# Nanobody design against a Micrococcales glyoxalase-like domain-containing protein

Target sequence: MASVLAGLDHIQLPVTDLAASSAWYERLLGFRVLTDYGSSAMLRAEGGPDLMLWEAPGHSPMKLMVSGEERPVFFLRTTEIHALAERFAAEGVDVESFDDGGFALFLKFFDPDGTLLGLIQHAA

Starting nanobody, numbered sequentially along the chain: QLQLVESGGGLVQAGGSMRLSCAASRNIANYISGWHRQAPGKQRELVAKIEGDSTSYADSVKGRFTISRDNTKNTVYLQMNSLKVEDTAVYYCAALDEYNGDFYWGQGTQVTVSS

Structure prediction before any mutation:
């Protein structure tokens, strides 16, 4: 039976400086800006839903708190996690952790506004 | 939180068999589970993995080792046959909730294969 939903279309994040954050996501994570709407921009990676950044200079970063522990608001899939870790170190990205989970590698990091994100690389 | 406890390690002669068990403190049926090993001076390596009904093995153990799981006992097993001296290592159980990024390692159990 086919699903009545075709998929997750996009997710949204607040950012304090749309131009700076869009450039950051392009340079560090390889997103491409599809459309710049002025107060928001739609970004796309090679797969998954699109990412909408909203300029919201007075707002706090999105947080997911579970039992007093901050968790990444979402994970991005990659096959190049070691190369990204090296790029993050060279560029001064705030990396919370880089762990071997046994069957996947996990790298947790903050975007420029302090939103906690994750990278996941599944074992082959 | 989830705890993993390995048992069944010890000393065995080459050509022998041994079964490792990994008891989980709660249900792990939806986790990726399996075994890694680390020989002295070597990096930890994946030995066997079970995800749902799918299993996979390192080339060095294919045909000799079998991973299985009893979800009613929250236990993952590694049956090791035709053991070789090079199988000597600390064996670690691991479990991963892949999409939540929660991962767990056991403390390890020593397997020593004597010639």
């Amino acid at each position: 039976m086919a699903s009545v939903l075709a998929g997750l279309d996009h997710i949204q994040l607040p950012v304090t400086d749309l131009a700076a954050s869009s450039a950051w996501y392009e340079r560090l994570l390889g997103f491409r800006v599809l459309t710049d709407y002025g107060s928001s921009a739609m970004l796309r990676a090679e797969g998954g839903p699109d990412l909408m950044l909203w300029e919201a200079p007075g707002h706090s970063p999105m947080k997911l708190m579970v039992s007093g522990e901050e968790r990444p608001v979402f994970f991005l899939r990659t096959t190049e996690i070691h190369a990204l870790a090296e790029r993050f170190a060279a560029e001064g990205v705030d990396v919370e952790s880089f762990d071997d989970g046994g069957f996947a590698l996990f790298l947790k990091f903050f975007d420029p506004d302090g939103t906690l994100l994750g990278l996941i690389q599944h074992a082959a | 939180q989830l705890q993993l406890v390995e048992s069944g390690g010890g000393l065995v002669q080459a050509g022998g068999s041994m079964r490792l068990s990994c008891a989980a403190s709660r249900n792990i049926a939806n986790y990726i589970s399996g075994w890694h090993r680390q020989a002295p001076g070597k990096q930890r390596e994946l030995v066997a993995k079970i995800e749902g009904d799918s299993t996979s093995y390192a080339d060095s153990v294919k045909g000799r080792f079998t991973i299985s799981r009893d979800n009613t006992k929250n236990t993952v097993y590694l049956q090791m046959n035709s053991l070789k001296v090079e199988d000597t290592a600390v064996y670690y159980c691991a479990a991963l909730d892949e999409y939540n990024g929660d991962f767990y390692w056991g403390q390890g159990t020593q397997v020593t294969v004597s010639s």

All structures and binding outcomes here are predicted, not measured.

## CDR1 and CDR3 around target Phe103

Step 1 mutates binder serine 33 to isoleucine in CDR1, where the serine grazes target Phe103. The mutation is predicted to be highly detrimental to binding. No reliable complex emerges, perhaps because a branched side chain has no room here.

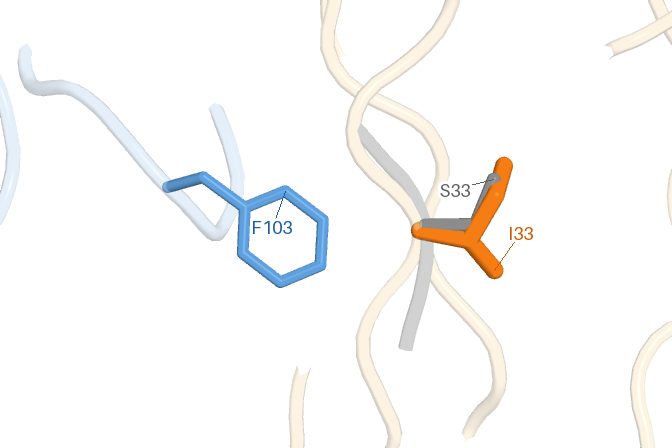
Serine 33 to isoleucine overlaid on the parent pose near target Phe103, with the old side chain gray, the new one orange and target residues blue. Here and below, any dashes link polar atoms that lie close in one sampled model; the description keeps to bonds found in a majority of the models.

Step 2 changes tyrosine 99 to arginine and phenylalanine 103 to glycine in CDR3. The tyrosine has no steady partner, while the phenylalanine rests against target Asp99, Gly101 and Phe106. The prediction flags this pair as probably tighter, and it becomes the parent sequence. Both new residues only skim the target, but binder Leu96 gains target Gly101, and binder Asn100 gains a backbone hydrogen bond to target Lys108. CDR3 may be resettling, though neither mutation can be credited alone.

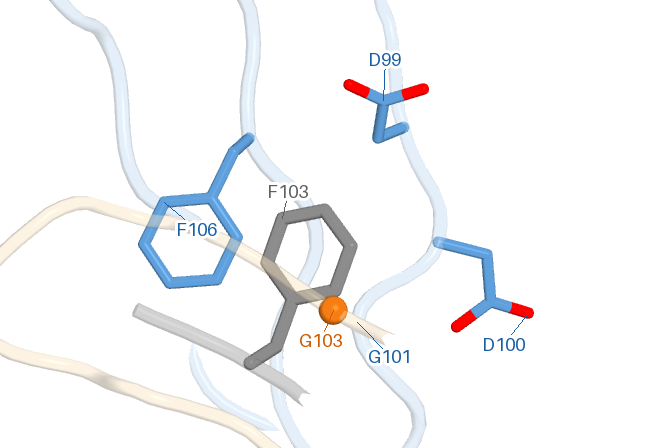
Binder phenylalanine 103 to glycine, with target Asp99, Asp100, Gly101 and Phe106.

Step 3 mutates binder glycine 34 to leucine, at a position in faint contact with target Phe103. Predicted binding strength seems far lower than for the parent sequence. The variant finds no dependable pose, which suggests a space too tight for leucine.

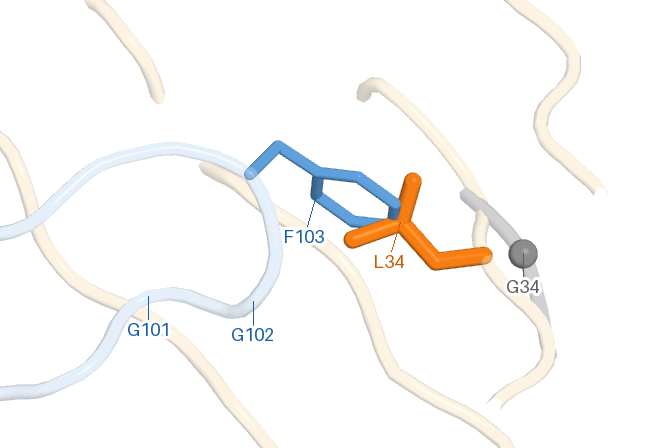
Glycine 34 to leucine overlaid on the parent pose, with target Gly101, Gly102 and Phe103.

Step 4 combines serine 33 to glycine with alanine 95 to tyrosine. Both original binder residues brush target Phe103, and the alanine also brushes target Gly101. Modelled binding holds, and the parent sequence is retained. The new residues touch just as lightly, so the tyrosine ring apparently adds little useful surface.

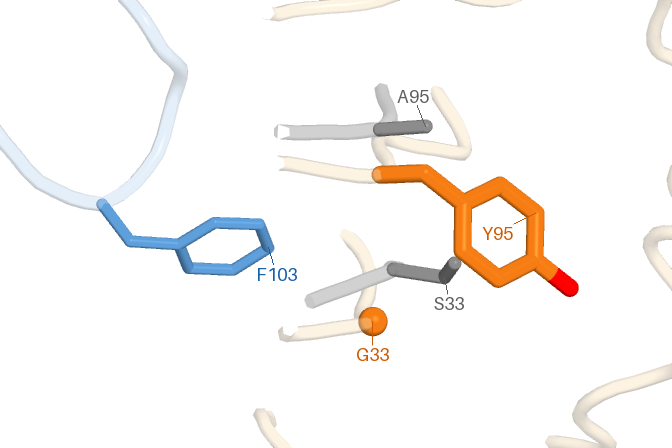
Serine 33 to glycine and alanine 95 to tyrosine, with target Phe103.

Step 5 changes serine 33 to leucine and, in CDR2, lysine 49 to valine. The lysine lies against target Phe103, which the serine only grazes. With both mutations, engagement is expected to be severely impaired. No convincing pose forms. Crowding at position 33 would fit step 1, but losing lysine's long aliphatic stem may also matter.

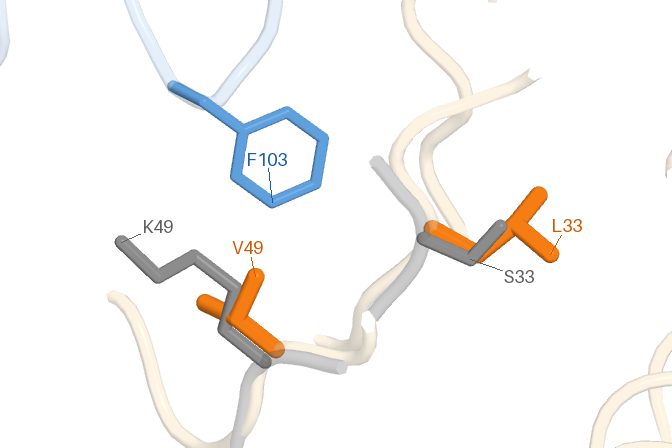
Serine 33 to leucine and lysine 49 to valine, with target Phe103.

Step 6 mutates binder isoleucine 32 to phenylalanine, replacing a side chain that presses on target Phe103. The change is computed to be detrimental to binding. The new ring keeps that partner, but binder Asp102 loses a salt bridge to target Lys108, possibly because the added bulk shifts the binder.

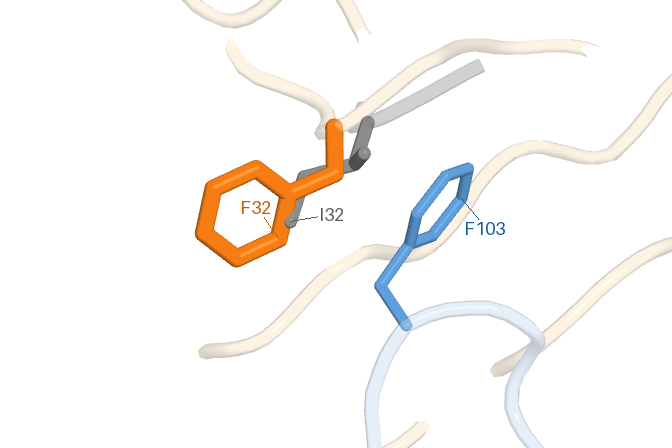
Isoleucine 32 to phenylalanine, with target Phe103.

## The target's strands and neighbouring Phe103

Step 7 changes asparagine 100 to arginine and glycine 101 to alanine in CDR3. The asparagine leans on target Arg71 and bonds through its backbone to Lys108, while the glycine skims target Phe75, Phe106 and Lys108. The pair is predicted to bind more tightly and is carried forward. Binder Ala101 now nestles against both target rings, and the backbone of binder Arg100 bonds to target Arg71. A methyl group plausibly fills a small hydrophobic gap, although its contribution is not isolated.

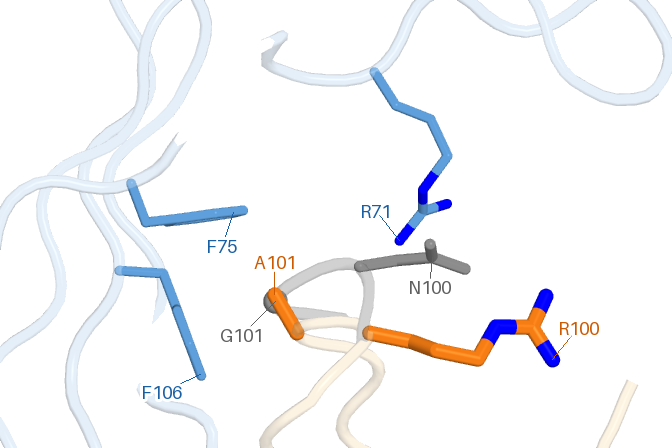
Asparagine 100 to arginine and glycine 101 to alanine, with target Arg71, Phe75 and Phe106.

Step 8 pairs isoleucine 32 to leucine with glutamate 98 to tyrosine. The binder's isoleucine contacts target Phe103, and its glutamate hydrogen-bonds to target His122. Computed binding strength is much lower than for the parent sequence. Both contacts survive, and the tyrosine adds target Phe106 and Ile120. However, binder Asp102 loses a salt bridge with target Arg71 and approaches target Asp99, so repulsion may outweigh the extra packing.

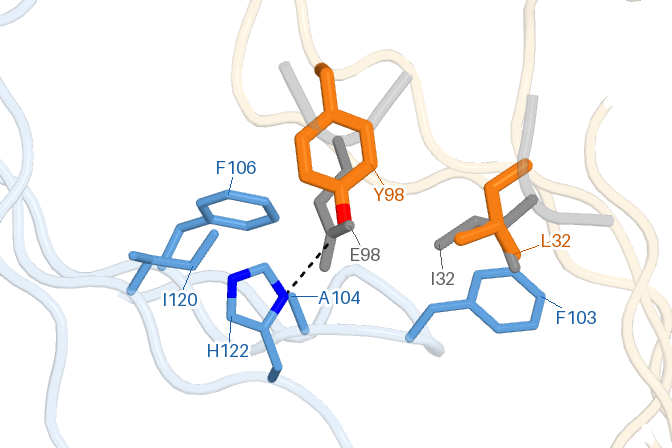
Isoleucine 32 to leucine and glutamate 98 to tyrosine, with target Phe103, Phe106, Ile120 and His122.

Step 9 mutates binder glycine 34 to tryptophan and alanine 101 to tyrosine. The glycine grazes target Phe103, and the alanine sits against target Phe75 and Phe106. Predicted binding worsens sharply. With no trustworthy pose to inspect, either large ring could be the obstacle.

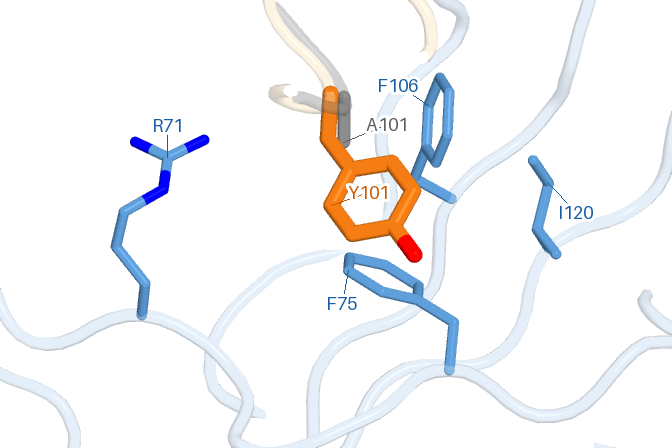
Alanine 101 to tyrosine overlaid on the parent pose, with target Arg71, Phe75, Phe106 and Ile120.

Step 10 makes alanine 101 to tyrosine alone, at the same contact with target Phe75 and Phe106. Engagement is expected to be impaired. The tyrosine still meets both rings, but binder Leu96 loses target Ala104 and binder Glu98 loses its bond to target His122, as though CDR3 were pushed outward. The milder loss suggests that the tryptophan added to the damage in step 9.

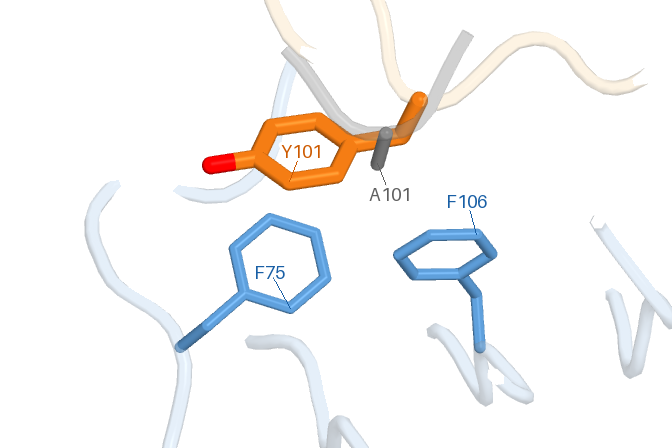
Alanine 101 to tyrosine, with target Phe75 and Phe106.

## CDR3 and the target's loops

Step 11 mutates binder leucine 96 to glutamine. The leucine lies against target Gly101, Phe103, Ala104 and Phe106. The mutation is predicted to be beneficial for binding and joins the parent sequence. Glutamine keeps that packing and hydrogen-bonds to the backbone of target Phe103 and Ala104, while binder Arg100 gains a salt bridge to target Glu69. The amide probably satisfies backbone groups that leucine can only cover.

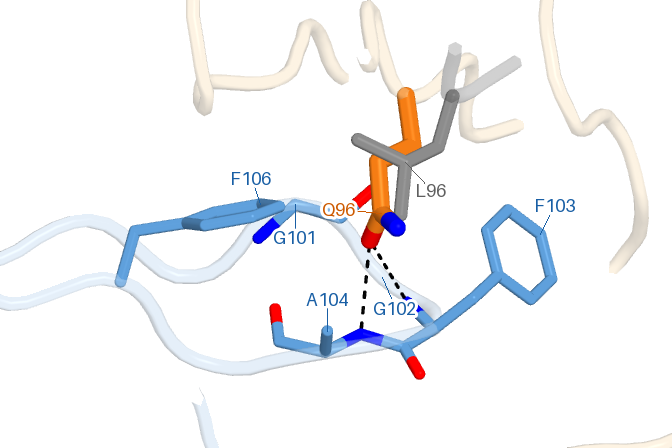
Leucine 96 to glutamine, with target Gly101, Phe103, Ala104 and Phe106.

Step 12 changes binder arginine 99 to tyrosine and alanine 101 to leucine. The arginine's backbone bonds to target Arg71; the alanine touches target Phe75 and Phe106, and its backbone bonds to Lys108. The prediction flags this variant as much looser. The tyrosine finds no lasting partner, and although the leucine meets both rings, binder Gln96 loses packing against target Gly101 and Ala104. Excess bulk at position 101 would fit step 10, but either mutation may contribute.

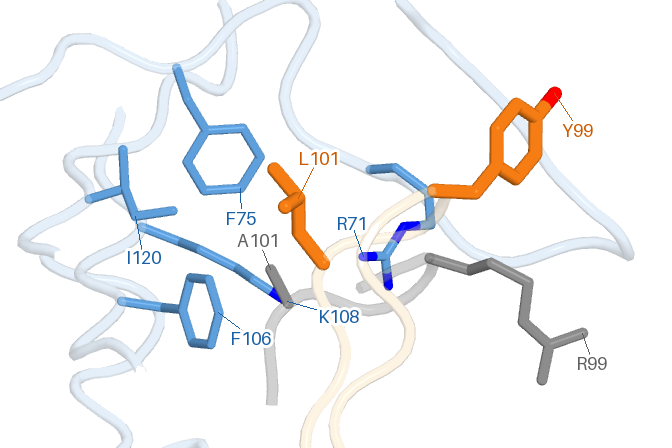
Arginine 99 to tyrosine and alanine 101 to leucine, with target Arg71, Phe75, Phe106 and Lys108.

Step 13 mutates binder arginine 100 to histidine and aspartate 102 to tryptophan. The arginine pairs with target Glu69, lies near Arg71 and bonds through its backbone to Lys108; the aspartate touches target Asp99. Modelled binding strength falls far below that of the parent sequence. No reliable pose remains, leaving lost charge pairing and added bulk as possible causes.

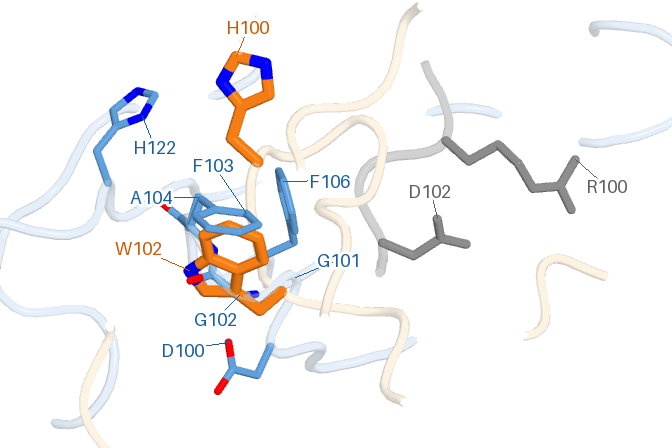
Arginine 100 to histidine and aspartate 102 to tryptophan overlaid on the parent pose, with target Asp100 through Ala104, Phe106 and His122.

Step 14 changes binder glutamine 96 to threonine, replacing the amide bonded to the backbone of target Phe103 and Ala104. Predicted binding worsens. Threonine bonds to the backbone of target Gly101 and Phe103 but misses Ala104, suggesting that reach matters as well as polarity.

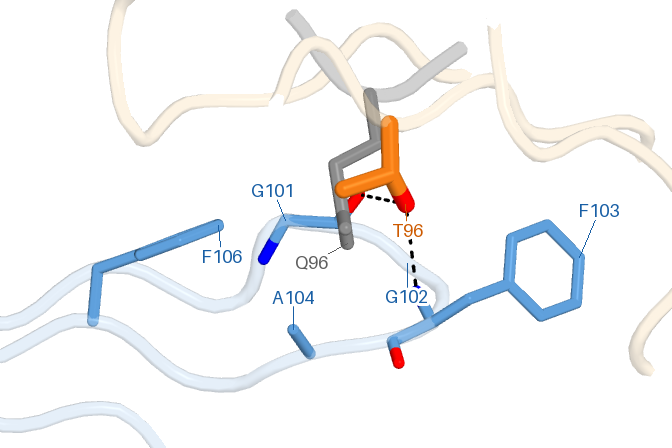
Glutamine 96 to threonine, with target Gly101, Phe103, Ala104 and Phe106.

Step 15 combines isoleucine 32 to leucine with glycine 103 to glutamine. The binder's isoleucine rests on target Phe103, and its glycine skims target Asp100 and Gly101. Engagement is expected to be greatly impaired. There is no dependable pose to explain why. The leucine also appears in step 8, which makes it suspect, but it is never tested alone.

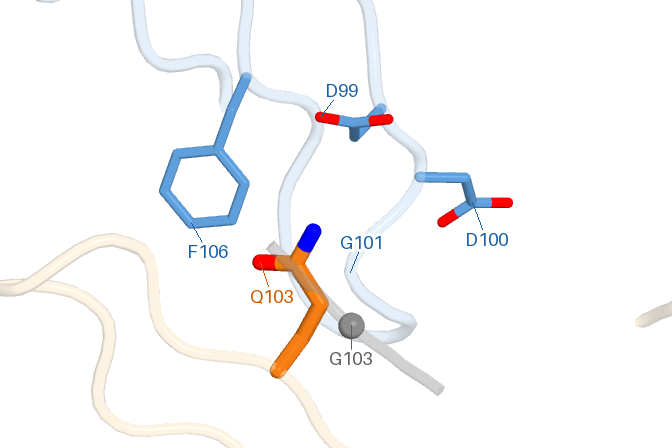
Glycine 103 to glutamine, with target Asp99, Asp100, Gly101 and Phe106.

Step 16 mutates binder glutamine 96 to leucine and glycine 103 to tyrosine. The glutamine bonds to target Phe103 and Ala104, and the glycine brushes target Asp100 and Gly101. The pair is computed to be detrimental to binding. The tyrosine hydrogen-bonds to target Asp99 and covers Gly101 and Phe106, but this apparently cannot offset losing glutamine's hydrogen bonds and the salt bridge to target Glu69.

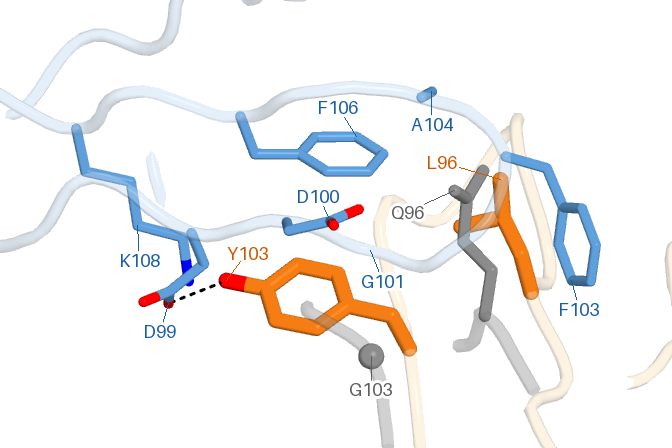
Glutamine 96 to leucine and glycine 103 to tyrosine, with target Asp99, Gly101, Phe103, Ala104 and Phe106.

## The whole interface

The best design comes from step 11 and carries Gln96, Arg99, Arg100, Ala101 and Gly103, all in CDR3. It is predicted to bind far better than the starting nanobody, with moderate confidence in the interface.

Final sequence: QLQLVESGGGLVQAGGSMRLSCAASRNIANYISGWHRQAPGKQRELVAKIEGDSTSYADSVKGRFTISRDNTKNTVYLQMNSLKVEDTAVYYCAAQDERRADGYWGQGTQVTVSS

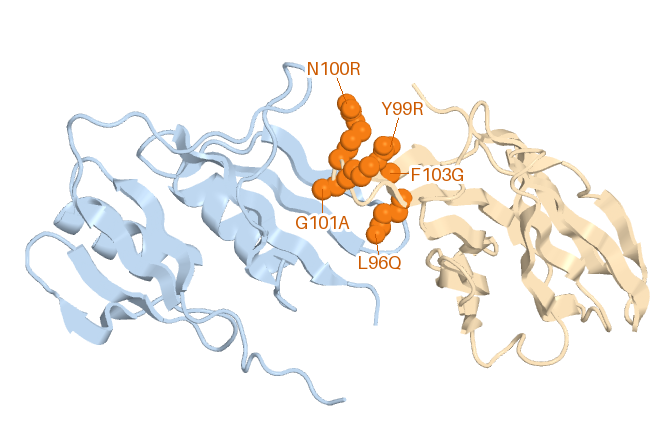
The final complex, with the target pale blue, the binder pale orange and side chains that differ from the start as orange spheres.

The predictions favor surrounding target Phe103 with aliphatic surface from binder Ile32, Leu46, Lys49 and Ala94. In the framework, His36 and Trp105 hydrogen-bond to the nearby target backbone, and Arg44 pairs with target Asp100. At binder position 96 they favor glutamine, which both packs and reaches the target backbone, and is the only gain traced to a single mutation. Paired mutations support arginines at binder positions 99 and 100, near target Arg71 and Glu69, a small alanine at 101 against target Phe75 and Phe106, and glycine at binder position 103.

They disfavor bulky side chains at binder positions 33, 34 and 101, phenylalanine at 32, and extra aromatic packing that comes at the expense of CDR3's hydrogen bonds and salt bridges.